Recognition of the ribosomal protein YlxQ by an antibody Fv

The target was the ribosomal protein YlxQ from Eubacteriales, and the binder was an antibody Fv, a heavy chain (H:) paired with a light chain (L:). Residues are numbered sequentially along each chain.

Target sequence: MVDSKISNLLGLAMRAGNIVSGEETCKKELKKSLYLVIVAEDASNNTKKVFSDKCSYYNVPLKFMGTKDALGHCIGKTSRATIGIKDKKLATVLLNCMNHIDICP

Starting design: VH: EVQLVQSGAEVKKPGESLKISCKGSGYIFTNYNISWVRQMPGKGLEWMGFINLSNGYINYAPSFQGQVTISADKSISTAYLQWSSLKASDTAMYYCARRDIWARESGLDSWGQGTLVTVSS VL: DIQMTQSPSSLSASVGDRVTITCRASQSIDDRLAWYQQKPGKAPKLLIYAASTLQSGVPSRFSGSGSGTDFTLTISSLQPEDFATYYCQQNLQAPGTFGQGTKVEIK

In silico complex, binder last:
Amino acid sequence: MVDSKISNLLGLAMRAGNIVSGEETCKKELKKSLYLVIVAEDASNNTKKVFSDKCSYYNVPLKFMGTKDALGHCIGKTSRATIGIKDKKLATVLLNCMNHIDICP
Amino acid sequence: EVQLVQSGAEVKKPGESLKISCKGSGYIFTNYNISWVRQMPGKGLEWMGFINLSNGYINYAPSFQGQVTISADKSISTAYLQWSSLKASDTAMYYCARRDIWARESGLDSWGQGTLVTVSS
Amino acid sequence: DIQMTQSPSSLSASVGDRVTITCRASQSIDDRLAWYQQKPGKAPKLLIYAASTLQSGVPSRFSGSGSGTDFTLTISSLQPEDFATYYCQQNLQAPGTFGQGTKVEIK
């Protein structure tokens, strides 16, 4: 599932207007607007491949975490395979938490 | 201390193969992309391609696609640039440089010392 | 591919001068621009990333500005060690193209 600190940060990011979700929206936004993409671990192999390739192409950090249902729940939505983070500072904090670095709030 | 140490200068003849190396130390190797940059004598910098060491994704600039092979061995923190058949026009300085995978806005913050490749008959 | 055009290709300046180098992208790259310094026989060194963020250990006389397509590197008071060639690079997307370089020479 998703760690409670990460879930809270995602909820805060959503309320701040700093989350996009859905595969087409994330693909559109990742060229310029996204500082982190999170893909559900139970997303299709095609989805994982597409985002791995695009995030590497556009220099966007990519993490695989949680299930589609868990990611949707963190942001107050139904099942979501992908979410994108639009704010650099929030993306940095989330990445520190996912990488278990001491500056995770 | 962060270091990227490249293999030594090479003198080759056209048609020979070559594989040059770039060894990283003092940091977590898989947190970075390794880019290769060519500088022909008296010329500017040319981005050749990179390998994402977290997921293995490789991208080449169009003019280098099919001309070189980029690879890595994560167990020894080493990236490689390889030609199957060198041309005289491959004579250049070749740099490796790293970029933080986890910071979208990052630049090439550490560079190897360069490997001079000379190809002449 | 995104083309990066630097201006001027070379310039002559004296110690203490303010030096300005420009870089133009063929399409918007937002702030995804880096500046590098290269001295003869040496590897390039990162000066600025994200258009305006100074790399750790780089003197504060270096500054960057711009967003979108037009970017500027400024050296507020040129020092003897600043005579070098300067390159911009976009890192919005692959290929991470460089500008052709600007050589800064002693007058």

In the starting design, CDR-H2 lay over target S56, where H:N52 and H:N55 formed hydrogen bonds and H:F50 and H:Y57 packed. CDR-H3 reached deeper. The side chain of H:R104 hydrogen-bonded to the target's backbone at L30, K31, L34 and Y58, H:W102 packed on target P61, K63 and L95, and H:E105 lay against target K88. The light chain covered target K31, K32, Y57 and Y58. All structures here are modelled, and each change in binding is a computer's estimate from those models, not a measurement.

The first variant carried H:Y57L, H:R104H and L:Q93I. It was predicted to bind far more weakly than the parent, here the starting design, which was kept. H:Y57 had packed on target D53 and S56, H:R104 had held the target's backbone, and L:Q93, in CDR-L3, had hydrogen-bonded to target Y57. The variant's interface could not be modelled with confidence, so its new contacts cannot be read. Leucine and isoleucine have no side-chain hydrogen bonds to offer, which may be part of the reason.

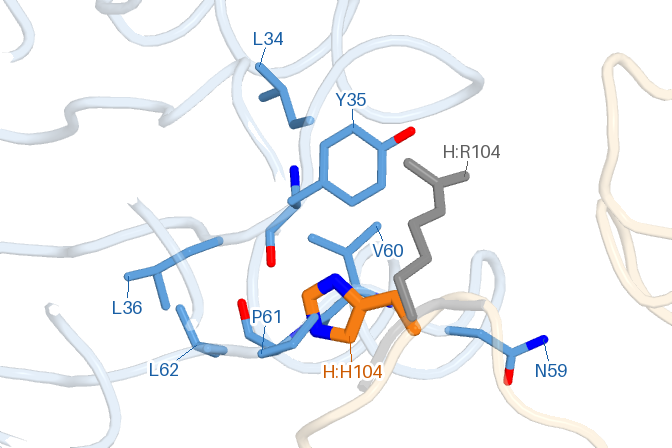
Close-up of H:R104H laid onto the earlier design's pose, with the old side chain gray, the new one orange and target residues including Y35, N59 and P61 blue. Each close-up shows one of several predicted models, with close polar atoms joined by dashes; a bond that most other predictions lack is treated as absent in the text.

The next variant had a single swap in CDR-H2, H:N59S. The predicted effect was neutral, and the parent stayed. H:N59 had made only slight contact with target Y57, and the serine made no lasting contact at all. There was probably little here to lose.

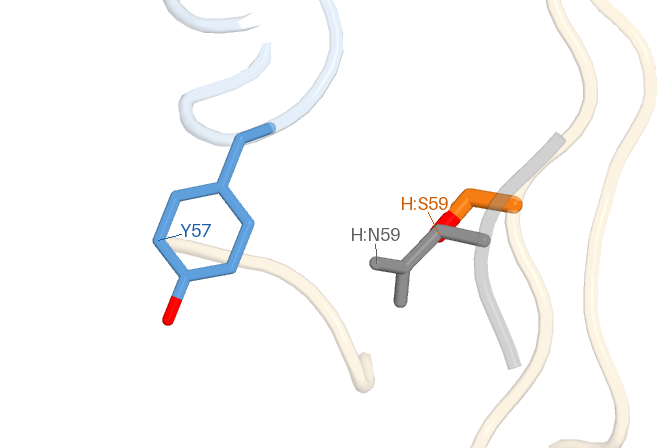
Close-up of H:N59S beside target Y57.

H:S54Q in CDR-H2 was then combined with L:P95D in CDR-L3. This variant was predicted to bind more tightly and became the new parent. Neither position touched the target steadily, before or after. The changes came elsewhere: H:Y57 and H:N59 now packed on target Y57, and H:E105 packed on target Y35, while L:A94 gave up one of its backbone hydrogen bonds to target Y57. The contacts do not show which swap mattered, or how.

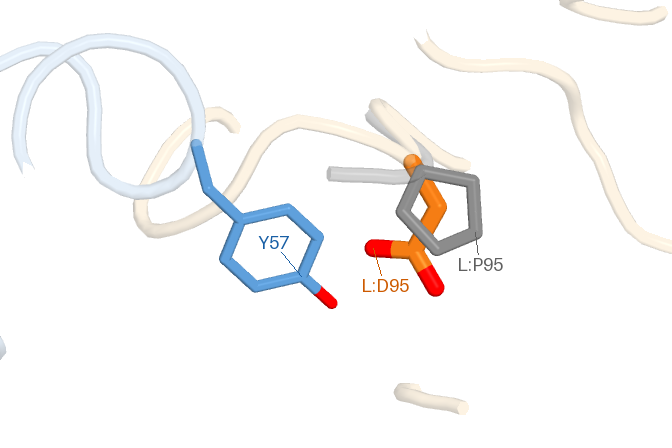
Close-up of L:P95D, with target Y57 drawn.

The next variant joined H:N52G, H:Y57R and H:R104F. It was predicted to diminish binding by a large margin, and the parent was retained. Glycine lost the hydrogen bond to target S56. The arginine at H:57 formed a salt bridge with target D53, but no longer packed on target S56 and Y57. The phenylalanine at H:104 packed on target Y35, P61, K88, A91 and L95, yet its side chain cannot form the hydrogen bonds that arginine had made to the target's backbone, a likely part of the loss.

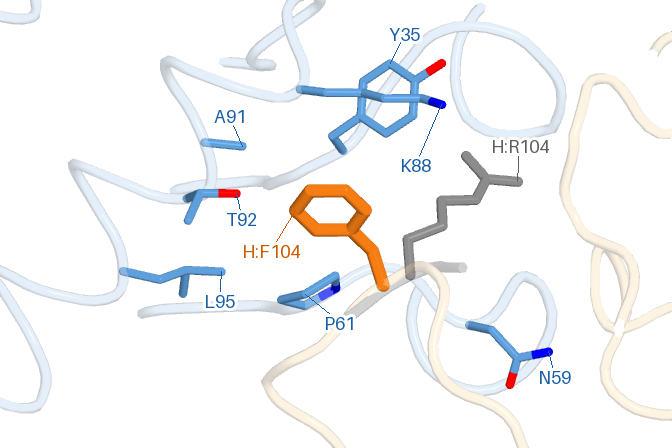
Close-up of H:R104F, with target residues including Y35, P61, K88 and L95.

H:R99G in CDR-H3 came together with L:R32P in CDR-L1. The predicted effect was strongly negative, so the parent did not change. H:R99 had hydrogen-bonded to target N59 and packed on it, whereas L:R32 had no steady contact. No trustworthy interface was modelled for this variant. Glycine has no side chain to replace arginine's contacts, which may have contributed, but the two swaps were not separated.

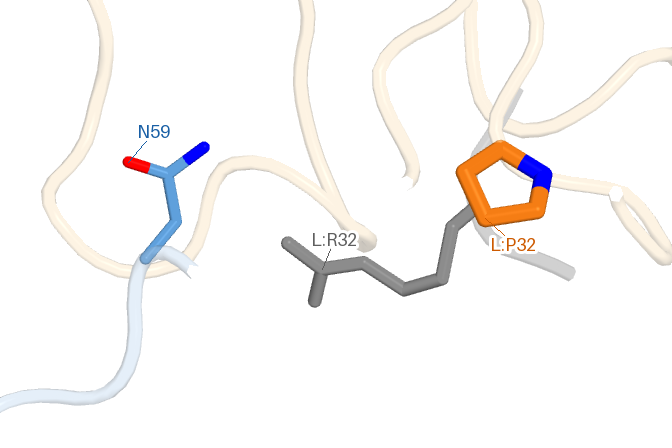
Close-up of L:R32P, with target N59 drawn.

H:N55Y, in CDR-H2, was tried alone. It was predicted to leave binding essentially unchanged, and the parent stayed. The asparagine's hydrogen bond to target S56 disappeared. In its place, the tyrosine side chain hydrogen-bonded to the backbone of target L62 and packed on target L62 and F64. The new contacts plausibly paid for the lost one.

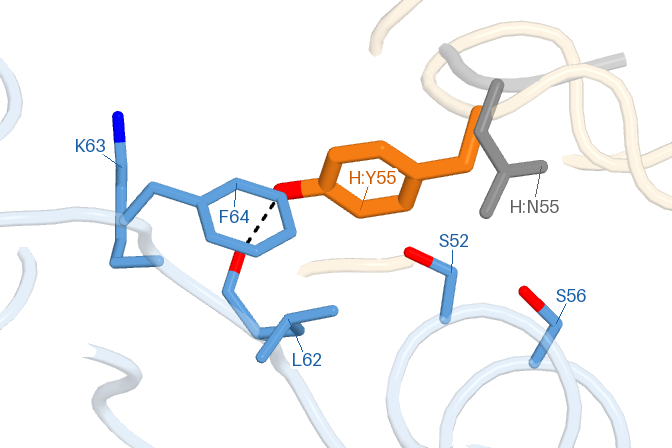
Close-up of H:N55Y among target residues including S56, L62 and F64.

Another variant combined H:R99I and H:R104S with L:N91R in CDR-L3. It was predicted to bind far more weakly, and the parent was kept. Isoleucine made no steady contact where H:R99 had met target N59, and serine kept only packing on target P61. L:R91 lost the backbone hydrogen bond that L:N91 had made to target N59. New light-chain contacts, including a salt bridge from L:D31 to target K88, did not compensate. Serine is probably too short to replace arginine at H:104.

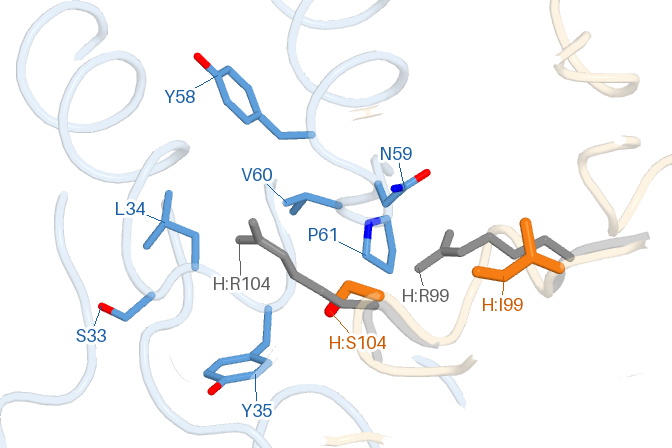
Close-up of H:R104S and H:R99I, with target residues including Y35, Y58, N59 and P61.

L:Q93D, in CDR-L3, was a lone swap. The predicted effect was positive, and this variant became the parent. The aspartate still packed on target Y57 and Y58 but lost glutamine's hydrogen bond to target Y57. Around target N59, the hydrogen bonds of H:R99 and L:N91 gave way to new ones from H:N33 and from the backbones of H:D100 and H:A103. A negative charge near the target's lysines may have helped, although no salt bridge from L:D93 appeared in this model.

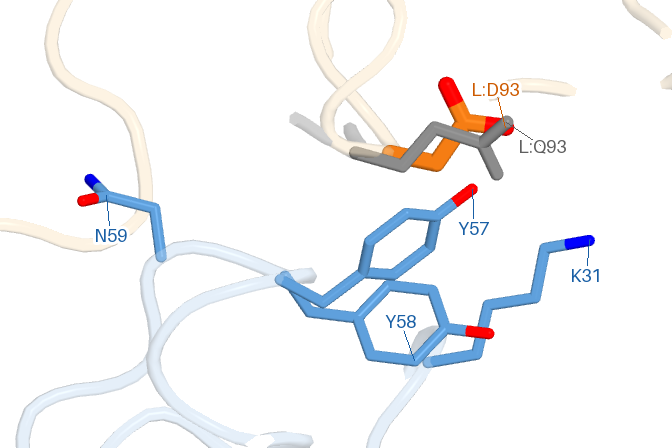
Close-up of L:Q93D, with target K31, Y57, Y58 and N59.

The next pair was L:D30L in CDR-L1 and L:L92Y in CDR-L3. Predicted binding was about the same, and the parent held its place. L:D30 had formed a salt bridge with target K32 and packed on it; leucine kept only the packing. L:L92 had packed on target K31 and K32, and tyrosine kept only K31. The leucine's remaining contact with the lysine may have softened the loss of charge.

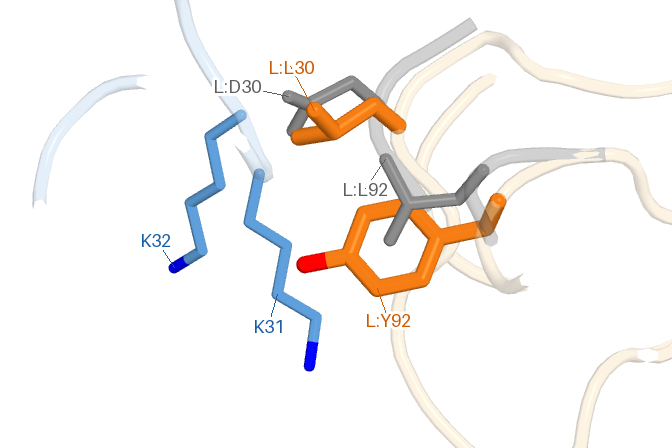
Close-up of L:L92Y and L:D30L, with target K31 and K32.

H:N55S was then paired with H:I101F in CDR-H3. This variant was predicted to bind far more weakly, so the parent was retained. Serine preserved the hydrogen bond to target S56. Both isoleucine and phenylalanine at H:101 only grazed the target, near N59 and P61. These contacts do not explain so large a loss, and neither swap can be singled out.

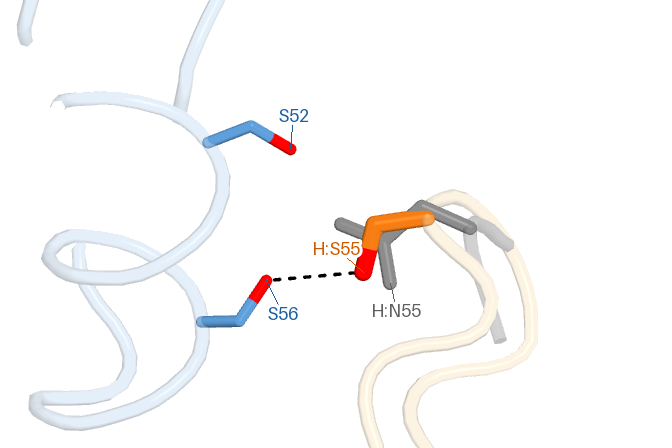
Close-up of H:N55S, with target S52 and S56.

H:R104N was tried with L:D30Y. The pair was predicted to diminish binding greatly, and the parent stayed. Asparagine packed on target Y35 and P61 but made none of arginine's hydrogen bonds to the target's backbone. The tyrosine at L:30 packed on target K32 and S33 without the former salt bridge. Asparagine's shorter, uncharged side chain is a likely part of the problem.

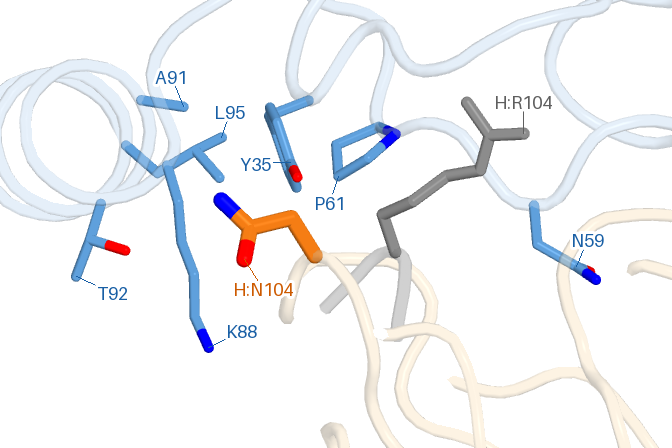
Close-up of H:R104N, with target residues including Y35, N59, P61 and K88.

Three swaps came next: H:A103N and H:L108F in CDR-H3, and L:D30L again in CDR-L1. The variant was predicted to bind more tightly and became the parent. H:N103 kept the backbone hydrogen bond to target N59 that alanine had made, and H:108 touched nothing on the target in either form. L:L30 still packed on target K32 without its salt bridge, while L:D93 gained one with target K31. That new pairing of opposite charges may have helped, but the gain cannot be assigned to any one swap.

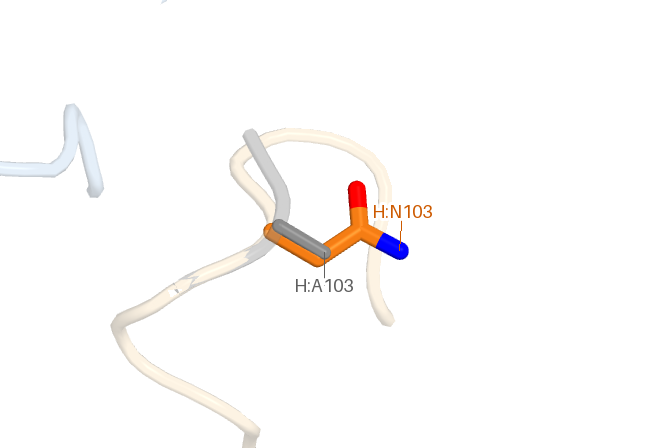
Close-up of H:A103N, with no target residue close enough to be drawn.

H:D100S, L:R32S and L:D93N were combined in the following variant. It was predicted to bind far more weakly, and the parent was kept. H:S100 lost the backbone hydrogen bond to target N59, as did the unchanged H:N103. L:N93 gained a backbone hydrogen bond to target N59 but lost the salt bridge with target K31. Asparagine is close to aspartate in size but carries no charge, which may account for some of the loss.

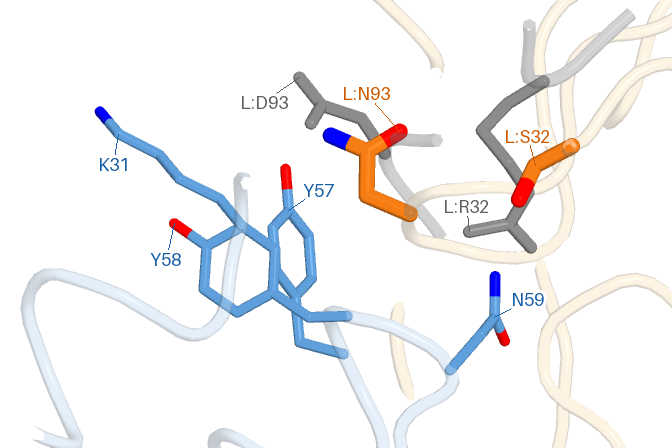
Close-up of L:D93N and L:R32S, with target K31, Y57, Y58 and N59.

The next variant carried H:W102I in CDR-H3, with L:Q27H and L:L30R in CDR-L1. The predicted effect was strongly negative, and the parent remained. H:W102 had packed on target P61, K63 and L95; isoleucine made only light contact with P61 and L95. The arginine at L:30 hydrogen-bonded to the backbone of target K31, and the whole binder settled in a shifted pose. Isoleucine's smaller surface probably cost some packing, though the other swaps may also have contributed.

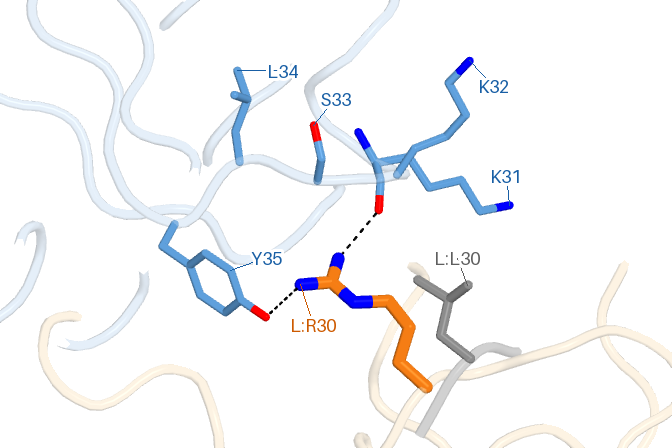
Close-up of L:L30R, with target residues including K31, K32 and Y35.

H:F50L in CDR-H2 was joined to H:D100E in CDR-H3. The variant was predicted to bind more weakly, and the parent was not replaced. H:E100 kept the backbone hydrogen bond to target N59. H:L50 lost the slight contact phenylalanine had made with target S56 and Y57. Nearby, H:N52 lost its hydrogen bond to target S56, and H:W102 left target K63 and L95 for S56. Leucine, smaller and not aromatic, may have supported this region less well.

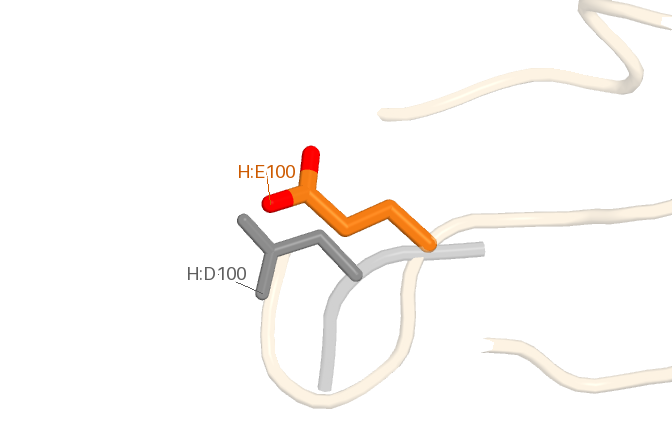
Close-up of H:D100E, with no target residue close enough to be drawn.

H:N59D was paired with L:D93Y. It was predicted to bind far more weakly, leaving the parent in place. H:D59 only brushed target Y57, where asparagine had packed. L:Y93 packed on target K31 and Y58 but could not form the salt bridge with K31. Several hydrogen bonds from CDR-H3 to target N59 vanished as well. The missing negative charge at L:93 is a plausible contributor.

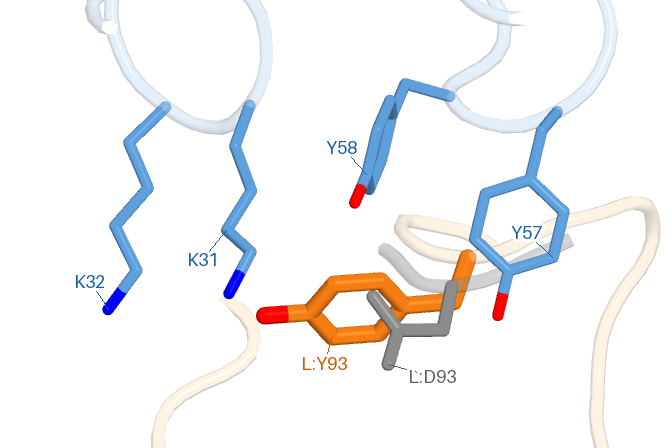
Close-up of L:D93Y, with target K31, K32, Y57 and Y58.

The last variant combined H:R99N with L:D93I. It was predicted to diminish binding by a wide margin, and the parent stood. H:R99 had packed on target N59, and L:D93 had paired with target K31 and packed on target Y57. The modelled interface was too uncertain to show what replaced these contacts. Isoleucine cannot offer a charge to the lysine, a possible part of the loss.

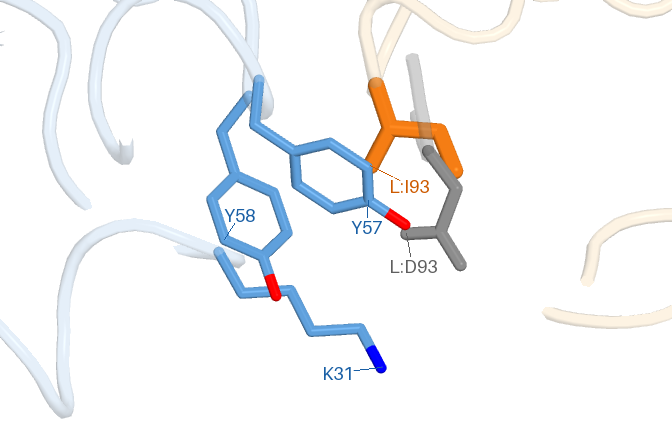
Close-up of L:D93I, with target K31, Y57 and Y58.

The best design overall was therefore the parent that carried H:S54Q, H:A103N, H:L108F, L:D30L, L:Q93D and L:P95D. It was predicted to bind far more tightly than the starting design.

Final design: VH: EVQLVQSGAEVKKPGESLKISCKGSGYIFTNYNISWVRQMPGKGLEWMGFINLQNGYINYAPSFQGQVTISADKSISTAYLQWSSLKASDTAMYYCARRDIWNRESGFDSWGQGTLVTVSS VL: DIQMTQSPSSLSASVGDRVTITCRASQSILDRLAWYQQKPGKAPKLLIYAASTLQSGVPSRFSGSGSGTDFTLTISSLQPEDFATYYCQQNLDADGTFGQGTKVEIK

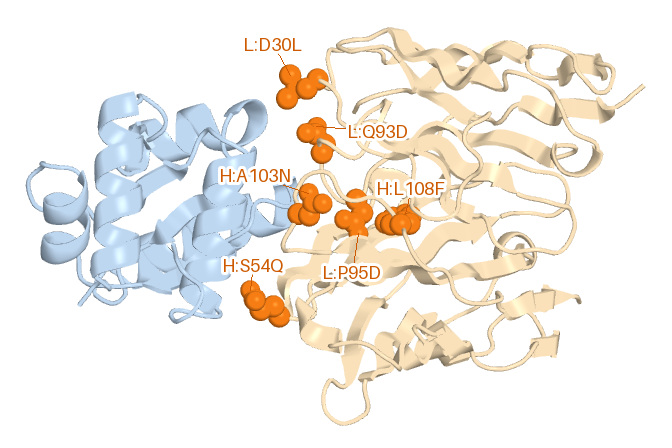
The whole final complex, with the target pale blue, the binder pale orange and the side chains that differ from the start shown as orange spheres.

Taken together, the predictions favor a binder that meets this target with a long, charged side chain at H:104, a broad aromatic one at H:102 and an acid at L:93. Arginine at H:104 reached the target's backbone at L30, K31 and L34; histidine, phenylalanine, serine and asparagine all appeared in much weaker variants, though always with other swaps. Tryptophan at H:102 covered target P61, K63 and L95, and its one replacement, isoleucine, also came in company. The case for aspartate at L:93 is firmer, because it improved on glutamine when tested alone. It suits a surface that presents target K31.

The predictions also favor keeping arginine at H:99 beside target N59 and the aromatic residues at H:50 and H:57, with the same doubt about shared blame. Other positions looked more forgiving. Serine at H:59 and tyrosine at H:55 changed little, and leucine served at L:30 by packing on target K32. What to avoid, on this evidence, is trimming the CDR-H3 arginines or removing the negative charge at L:93.